The starting design was a nanobody modelled against a tail assembly chaperone protein, with all three CDRs and some framework resting on a largely helical surface rich in acidic residues.

Target: MDKKLLDALAAKAEQRKADKAKAKQFEVGGQMLDFVKIGHTAQLDAYEAFIEASGNVSTSLSIAAQVIYDCCPALQEPALHAALGITDPYDTVWALMSVREVNVLGQQIFAWLELLPEDENAKAEQDPAKN

Starting design: QVQLQESGGGLVQAGGSLRLSCAASGSSLRISRLTWYRQAPGKQREWVATMTRYGKKNYASSVEGRFTLSRDNAKNTVYLQMNSLKPEDTAVYYCNLYRDLQKYWGQGTQVTVSS

Structure prediction before any mutation:
């Protein structure tokens, strides 16, 4: 492998690592909170679990709530759990969010994690005559 | 019906190690969230560690770095490896399984850490 090519690929890998560390804000309980990616393997496993649960609403929402919690450091604060009287940390999401909000945010997070196709992909259909 | 059985508790000196097991029947641990709690006499139940349905592991700050979760899907068992044990880790340890919006509890296993 040419050294220039090796260096270019290594630099690209470092840039992607830095980009994946960036936080993004989403609304939870009326507040804009920081969300942080949870690691590539955990993200893939969560998405596969979410897809496997297709057609089972309670299971799908449970997975979405777990991902929302795991990606949001503010929800993981022990002071918040104490203030809410929560023993199971994963109940924090349900104390602050409705079923609709969990469903919407869960899908937004999977899109942000680059696992769920974006709505614009549906508009990029293959057959112009179909349009 | 879901049943959980904890094992592996006992008496150990401070600085020692124990491995707790939670064996499940009637439900696969692969598709469930499993949580360890502990309760010392006269205290409220305290969250210790969770393995999510997708395998992400989270720990209470009091045990992080000392306790490690693992899972053996073939035996349908989750383990809690507890290292560098302290007297304040003394409690009854319970495993809890969350599936289909229901929580199931084991009977608990006693861990006693002497100074």
């Amino acid at each position: 492998m040419d050294k220039k090519l090796l260096d270019a690929l290594a630099a690209k890998a470092e840039q992607r690592k830095a980009d994946k560390a960036k936080a993004k804000q989403f609304e939870v309980g009326g507040q804009m909170l920081d969300f942080v990616k949870i690691g590539h393997t955990a993200q893939l496993d969560a998405y596969e679990a979410f897809i496997e649960a297709s057609g089972n609403v309670s299971t799908s929402l449970s997975i979405a709530a777990q991902v929302i919690y795991d990606c949001c450091p503010a929800l993981q604060e022990p002071a918040l759990h104490a203030a809410l009287g929560i023993t199971d940390p994963y109940d924090t999401v349900w104390a602050l969010m409705s079923v609709r909000e969990v469903n919407v945010l869960g899908q937004q997070i999977f899109a942000w994690l680059e696992l769920l196709p974006e709505d614009e992909n549906a508009k990029a259909e293959q057959d112009p005559a179909k349009n | 019906q879901v049943q959980l059985q904890e094992s592996g508790g006992g008496l150990v000196q401070a600085g020692g190690s124990l491995r707790l097991s939670c064996a499940a029947s009637g439900s696969s641990l692969r598709i469930s969230r499993l949580t360890w709690y502990r309760q010392a006499p006269g205290k409220q139940r305290e969250w210790v560690a969770t393995m999510t349905r997708y395998g992400k592991k989270n720990y209470a700050s009091s045990v992080e770095g000392r306790f490690t979760l693992s899972r053996d899907n073939a035996k349908n068992t989750v383990y809690l490896q507890m290292n560098s044990l302290k007297p304040e880790d003394t409690a009854v340890y319970y495993c809890n399984l969350y599936r289909d919006l229901q929580k199931y509890w084991g009977q608990g296993t006693q861990v006693t850490v002497s100074s």

Numbering runs sequentially along each chain, not by an antibody scheme. All structures and binding outcomes here were computed, and none was checked by experiment. Mutations are always in the binder, and the starting design was the first lead.

The first variant combined R53K and K103N. In CDR2, Arg53 lay against target Ile63 and hydrogen-bonded through its backbone to Gln66, while CDR3's Lys103 formed salt bridges with target Asp88 and Asp91. With these mutations, contact with the target was predicted to weaken. No reliable pose emerged, but the lost charge at 103 is a plausible cause.

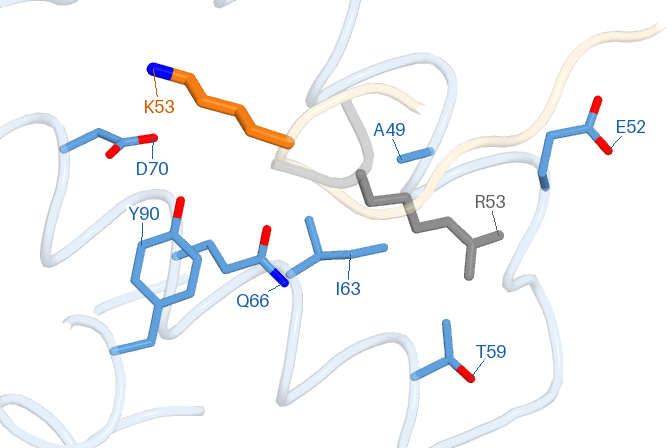
R53K near target Ile63 and Gln66, with the old side chain gray, the new one orange and target residues blue. Throughout, dashed lines are the polar contacts of just the one model drawn; some don't hold up in repeat predictions, and the text doesn't count them.

D100Y and K103E changed CDR3's Asp100, which hydrogen-bonded to target Thr59, and again Lys103. Introducing them gave a large decline in predicted binding. The binder could not be placed with confidence. Glutamate may have been repelled by the target aspartates that lysine had attracted.

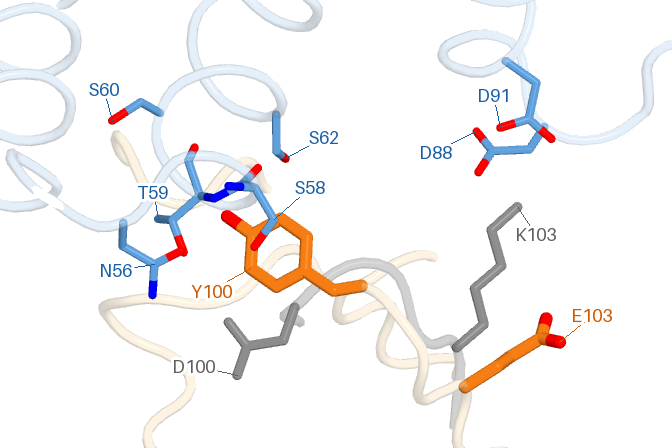
D100Y and K103E laid onto the lead's pose, near target Thr59, Asp88 and Asp91.

Next came Y54N and L101F. CDR2's Tyr54 nestled against target Asp45, Ala46, Gln66 and Val67, hydrogen-bonding to Asp70 and the backbone of Gln66 and Val67. CDR3's Leu101 touched target Ser58. I'd call this pair a heavy loser for predicted binding. The pose was uncertain, though asparagine looks too short to cover the ring's contacts.

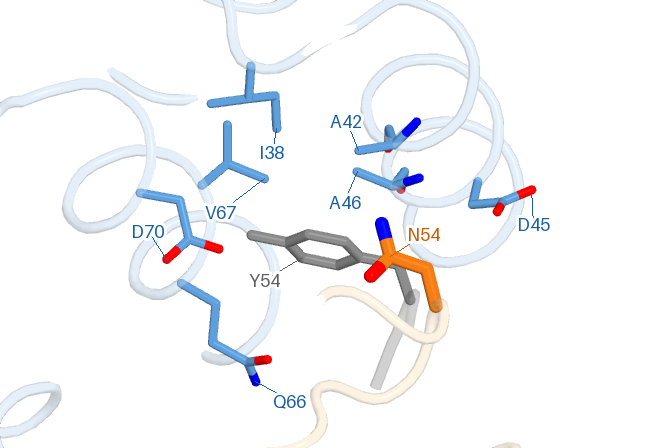
Y54N laid onto the lead's pose, near target Asp45, Gln66, Val67 and Asp70.

T50V and Y54H altered Tyr54 together with CDR2's Thr50, which rested on target Tyr90. Going by the model, they probably left the binder holding much less tightly, with no dependable pose. Histidine is aromatic but lacks tyrosine's reach, and valine removes threonine's hydroxyl, so either could have mattered.

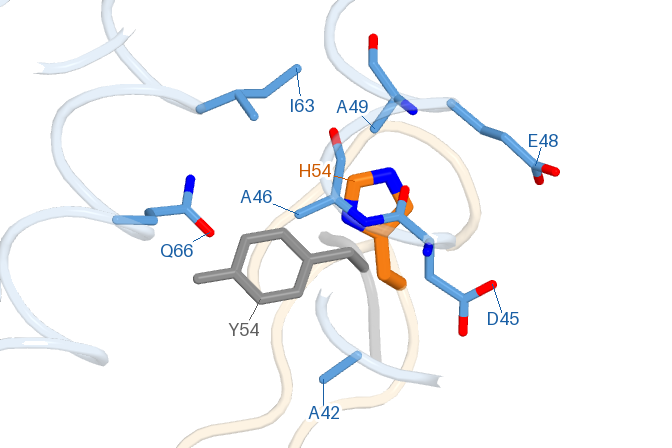
Y54H laid onto the lead's pose, near target Asp45, Ala46 and Gln66.

R30W, Y54F and N58Y changed Tyr54, CDR1's Arg30 (salt-bridged to target Glu52) and CDR2's Asn58 (hydrogen-bonded to target Asp70 and Tyr90). This sequence was predicted to bind far more loosely. Its placement was unresolved, perhaps because several polar partnerships were disturbed at once.

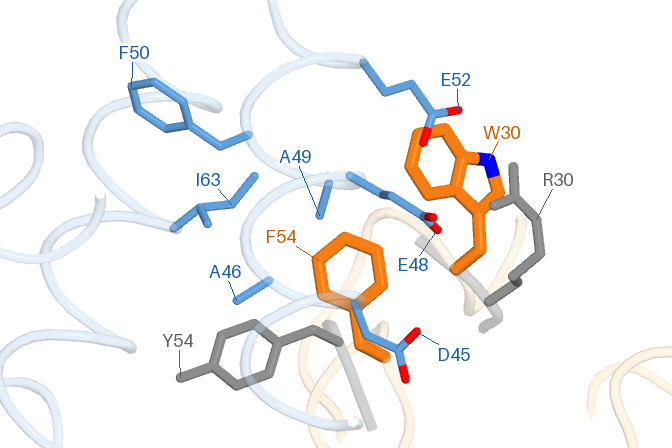
Y54F and R30W laid onto the lead's pose, near target Asp45, Ala46 and Glu52.

R53H, K56N and N58F replaced Arg53, Asn58 and CDR2's Lys56, which lay against target Asp70. Modelled with the target, the variant seemed a much weaker binder and had no trustworthy pose. Phenylalanine cannot make asparagine's hydrogen bonds, and losing positive charge beside Asp70 may have added to the cost.

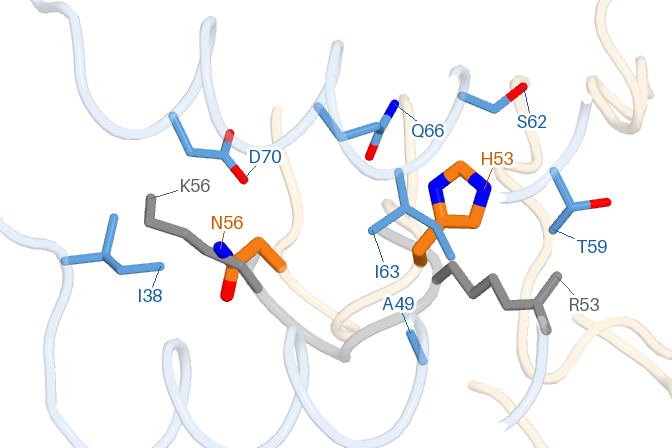
R53H and K56N near target Ile63, Gln66 and Asp70.

K56R, L101T and K103E touched the residues facing target Asp70, Ser58 and the Asp88/Asp91 pair, respectively. When they were applied, the computed interaction weakened, and no clear pose remained. Arginine preserves the charge at 56, so I'd sooner suspect the reversal at 103 or the smaller side chain at 101.

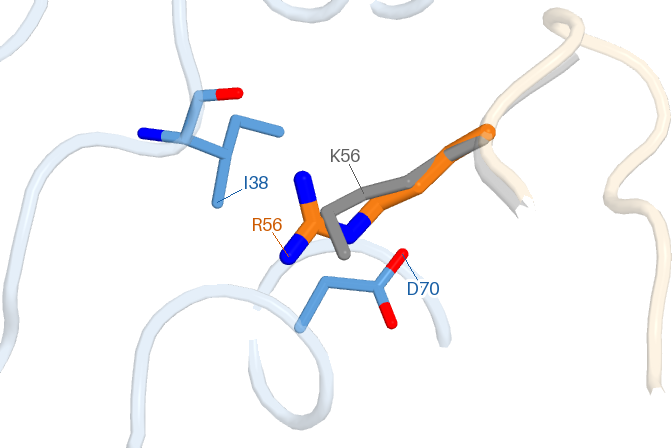
K56R laid onto the lead's pose, near target Ile38 and Asp70.

R33L came with L101T. Leu101 met target Ser58, while CDR1's Arg33 lay along target Gln66 and Tyr90 and formed a salt bridge with Asp88. The result was a steep fall in predicted binding, without a settled pose. Leucine offers packing but no charge for Asp88, although L101T could share the blame.

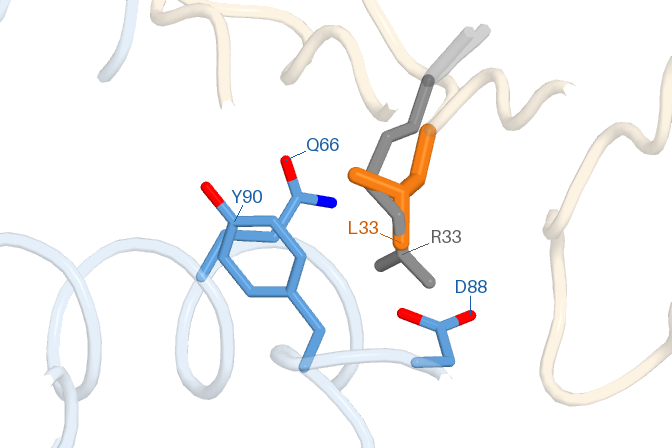
R33L near target Gln66, Asp88 and Tyr90.

T52N and Y54I changed CDR2's Thr52, another neighbor of target Tyr90, and Tyr54 in its niche by Asp70. I'd count them as a big loss for modelled binding. The geometry was uncertain, but isoleucine has neither the flat ring nor the hydroxyl that seemed to suit that niche.

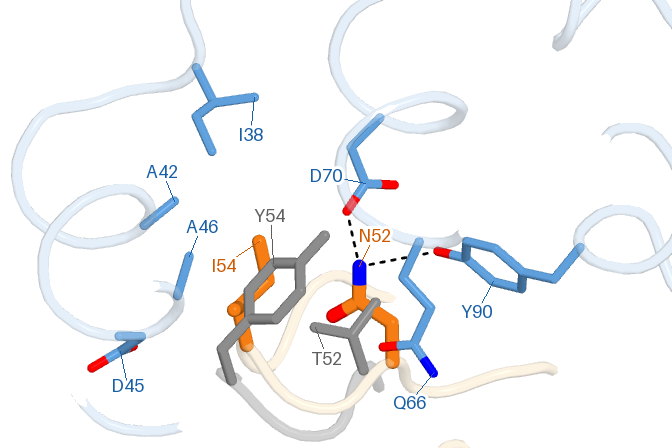
Y54I and T52N near target Asp45, Gln66, Asp70 and Tyr90.

R33Y and T50I replaced two residues that both leaned on target Tyr90. They probably left the binder much less tightly bound, according to the prediction, which gave no convincing pose. The Arg33 salt bridge was again impossible, and isoleucine may have crowded Tyr90.

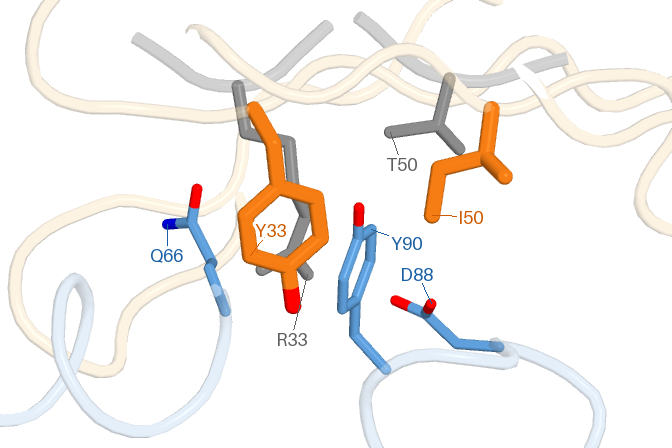
R33Y and T50I near target Gln66, Asp88 and Tyr90.

R53E, Y54F and L101E changed the neighbors of target Ile63, Asp70 and Ser58, respectively. The sequence containing them bound far more loosely in the model and lacked a reliable placement. Adding two acids against an acidic surface, while deleting the tyrosine hydroxyl, could account for that.

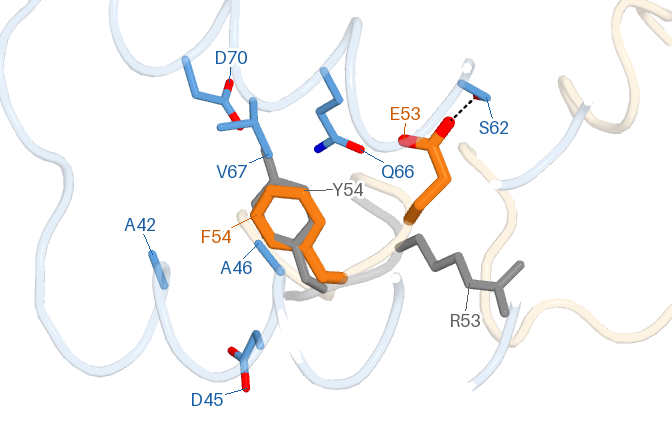
Y54F and R53E near target Asp45, Gln66, Val67 and Asp70.

Y54F and K103E were then paired, altering the residues that bonded to target Asp70 and to Asp88 and Asp91. The modelled variant appeared to be a weaker binder, and it sat in a different pose. Phe54 kept the old packing partners and added target Ala49 and Ile63, but made no hydrogen bonds. Glu103 found no lasting contact. Packing apparently could not make up for the missing polar interactions, though the two mutations can't be separated.

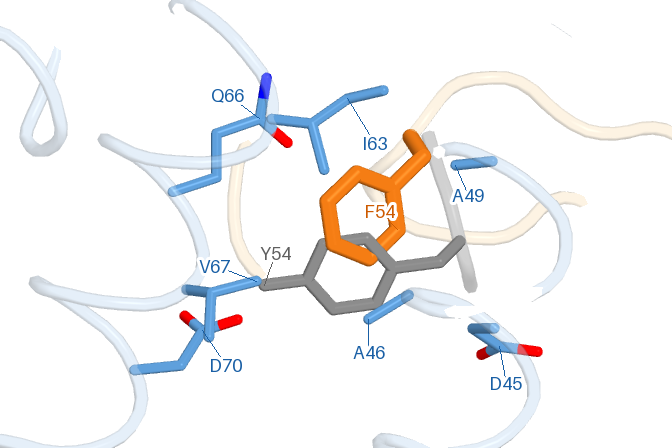
Y54F near target Ala49, Ile63, Gln66, Val67 and Asp70.

L29S and R53S followed. CDR1's Leu29 had no regular contact with the target, and Arg53 still met target Ile63 and Gln66. With both applied, predicted binding strengthened greatly, and this became the current lead. Ser29 also stayed off the target. Ser53 gave up Ile63 but kept the backbone bond to Gln66 and added another hydrogen bond to it.

Elsewhere, binder Arg30 now packed against target Glu52, binder Ile31 touched Thr59, and Arg33 gained a salt bridge to Asp91, while Lys103 lost the one to Asp88. A small side chain at 53 may have let the loops settle better, but L29S could have contributed indirectly.

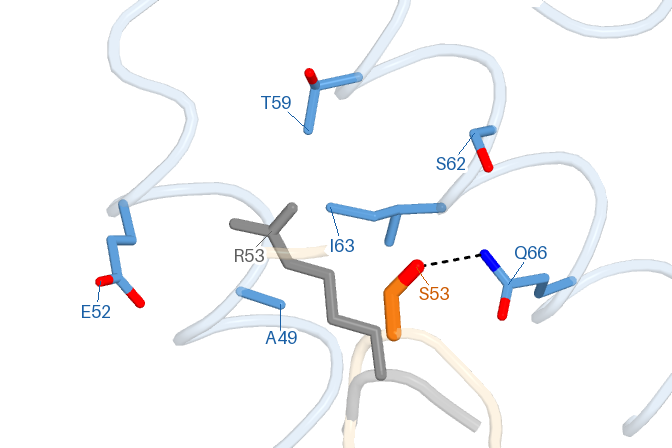
R53S near target Ile63 and Gln66.

D100F and L101F were made on this new lead, where Asp100 hydrogen-bonded to target Ser58 and Leu101 touched Ser58 and Trp94. Introducing them lowered predicted binding, so they were dropped. Phe100 merely rested on Ser58, and Phe101 kept only Trp94. Binder Thr52 gained contact with target Gln66, while Ile31 left Thr59. Two adjacent rings may have fitted this patch less well.

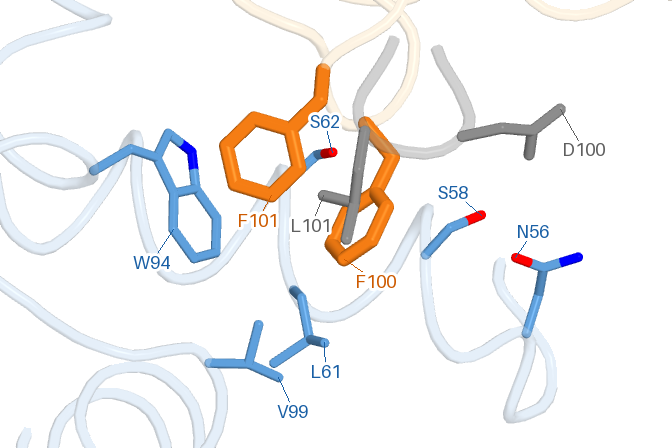
D100F and L101F near target Ser58 and Trp94.

S32D, Y98F and R99Q went onto the same lead. CDR1's Ser32 and CDR3's Arg99 had no persistent target contacts, while Tyr98 lay on target Ser62 and hydrogen-bonded to Trp94. I'd call the trio a winner for predicted binding, and it became the current lead. Asp32 hydrogen-bonded to target Ser62 and Gln66, Phe98 packed against Ser62 and Trp94, and Gln99 stayed clear.

Binder Arg30 also reached target Ala49 and Leu101 reached Leu61, while the Ile31 contact with Thr59 and the Asp100 bond to Ser58 disappeared. Aspartate's new bonds to neutral polar partners are an appealing explanation, but no variant isolated them.

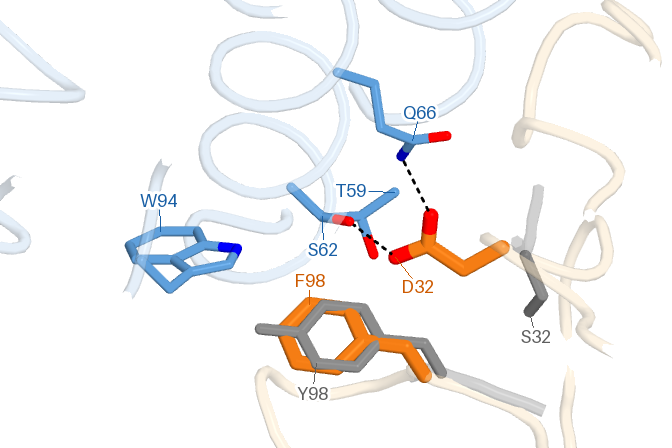
Y98F and S32D near target Ser62, Gln66 and Trp94.

That was the best design overall. It carried L29S, S32D, R53S, Y98F and R99Q, had a confidently modelled interface, and was predicted to bind far better than the start.

Final design: QVQLQESGGGLVQAGGSLRLSCAASGSSSRIDRLTWYRQAPGKQREWVATMTSYGKKNYASSVEGRFTLSRDNAKNTVYLQMNSLKPEDTAVYYCNLFQDLQKYWGQGTQVTVSS

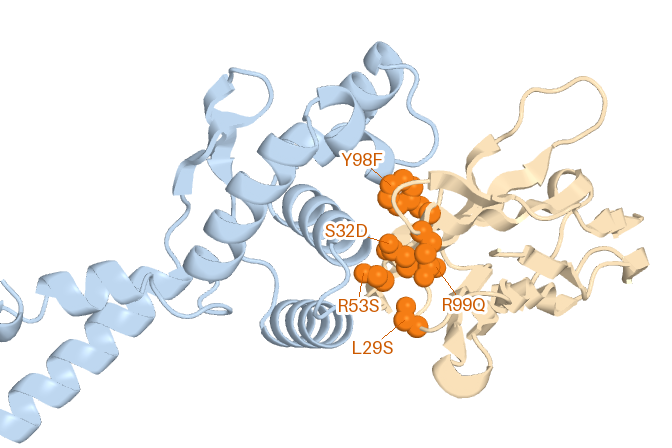
The whole final complex, with the target pale blue, the binder pale orange and side chains that differ from the start as orange spheres.

Although mutations were never tested singly, the predictions favor a binder with tyrosine at 54, its ring against target Asp45, Ala46, Gln66 and Val67 and its hydroxyl free to hydrogen-bond. They favor positive side chains facing the target's acids: Arg30 at Glu52, Arg33 at Asp88 and Asp91, Lys56 at Asp70 and Lys103 at Asp91. Around target Tyr90 and Gln66, they prefer compact polar residues, namely the binder's Asp32, Thr50, Thr52, Ser53 and Asn58. Hydrophobic packing came from Phe98 and Leu101 at target Trp94, and from framework Trp47 at Pro89.

The changes to avoid, going by these models, are replacing Tyr54, removing the positive charge at 33 or 103, putting aromatics at 58 or at both 100 and 101, and adding acids that face the target's own.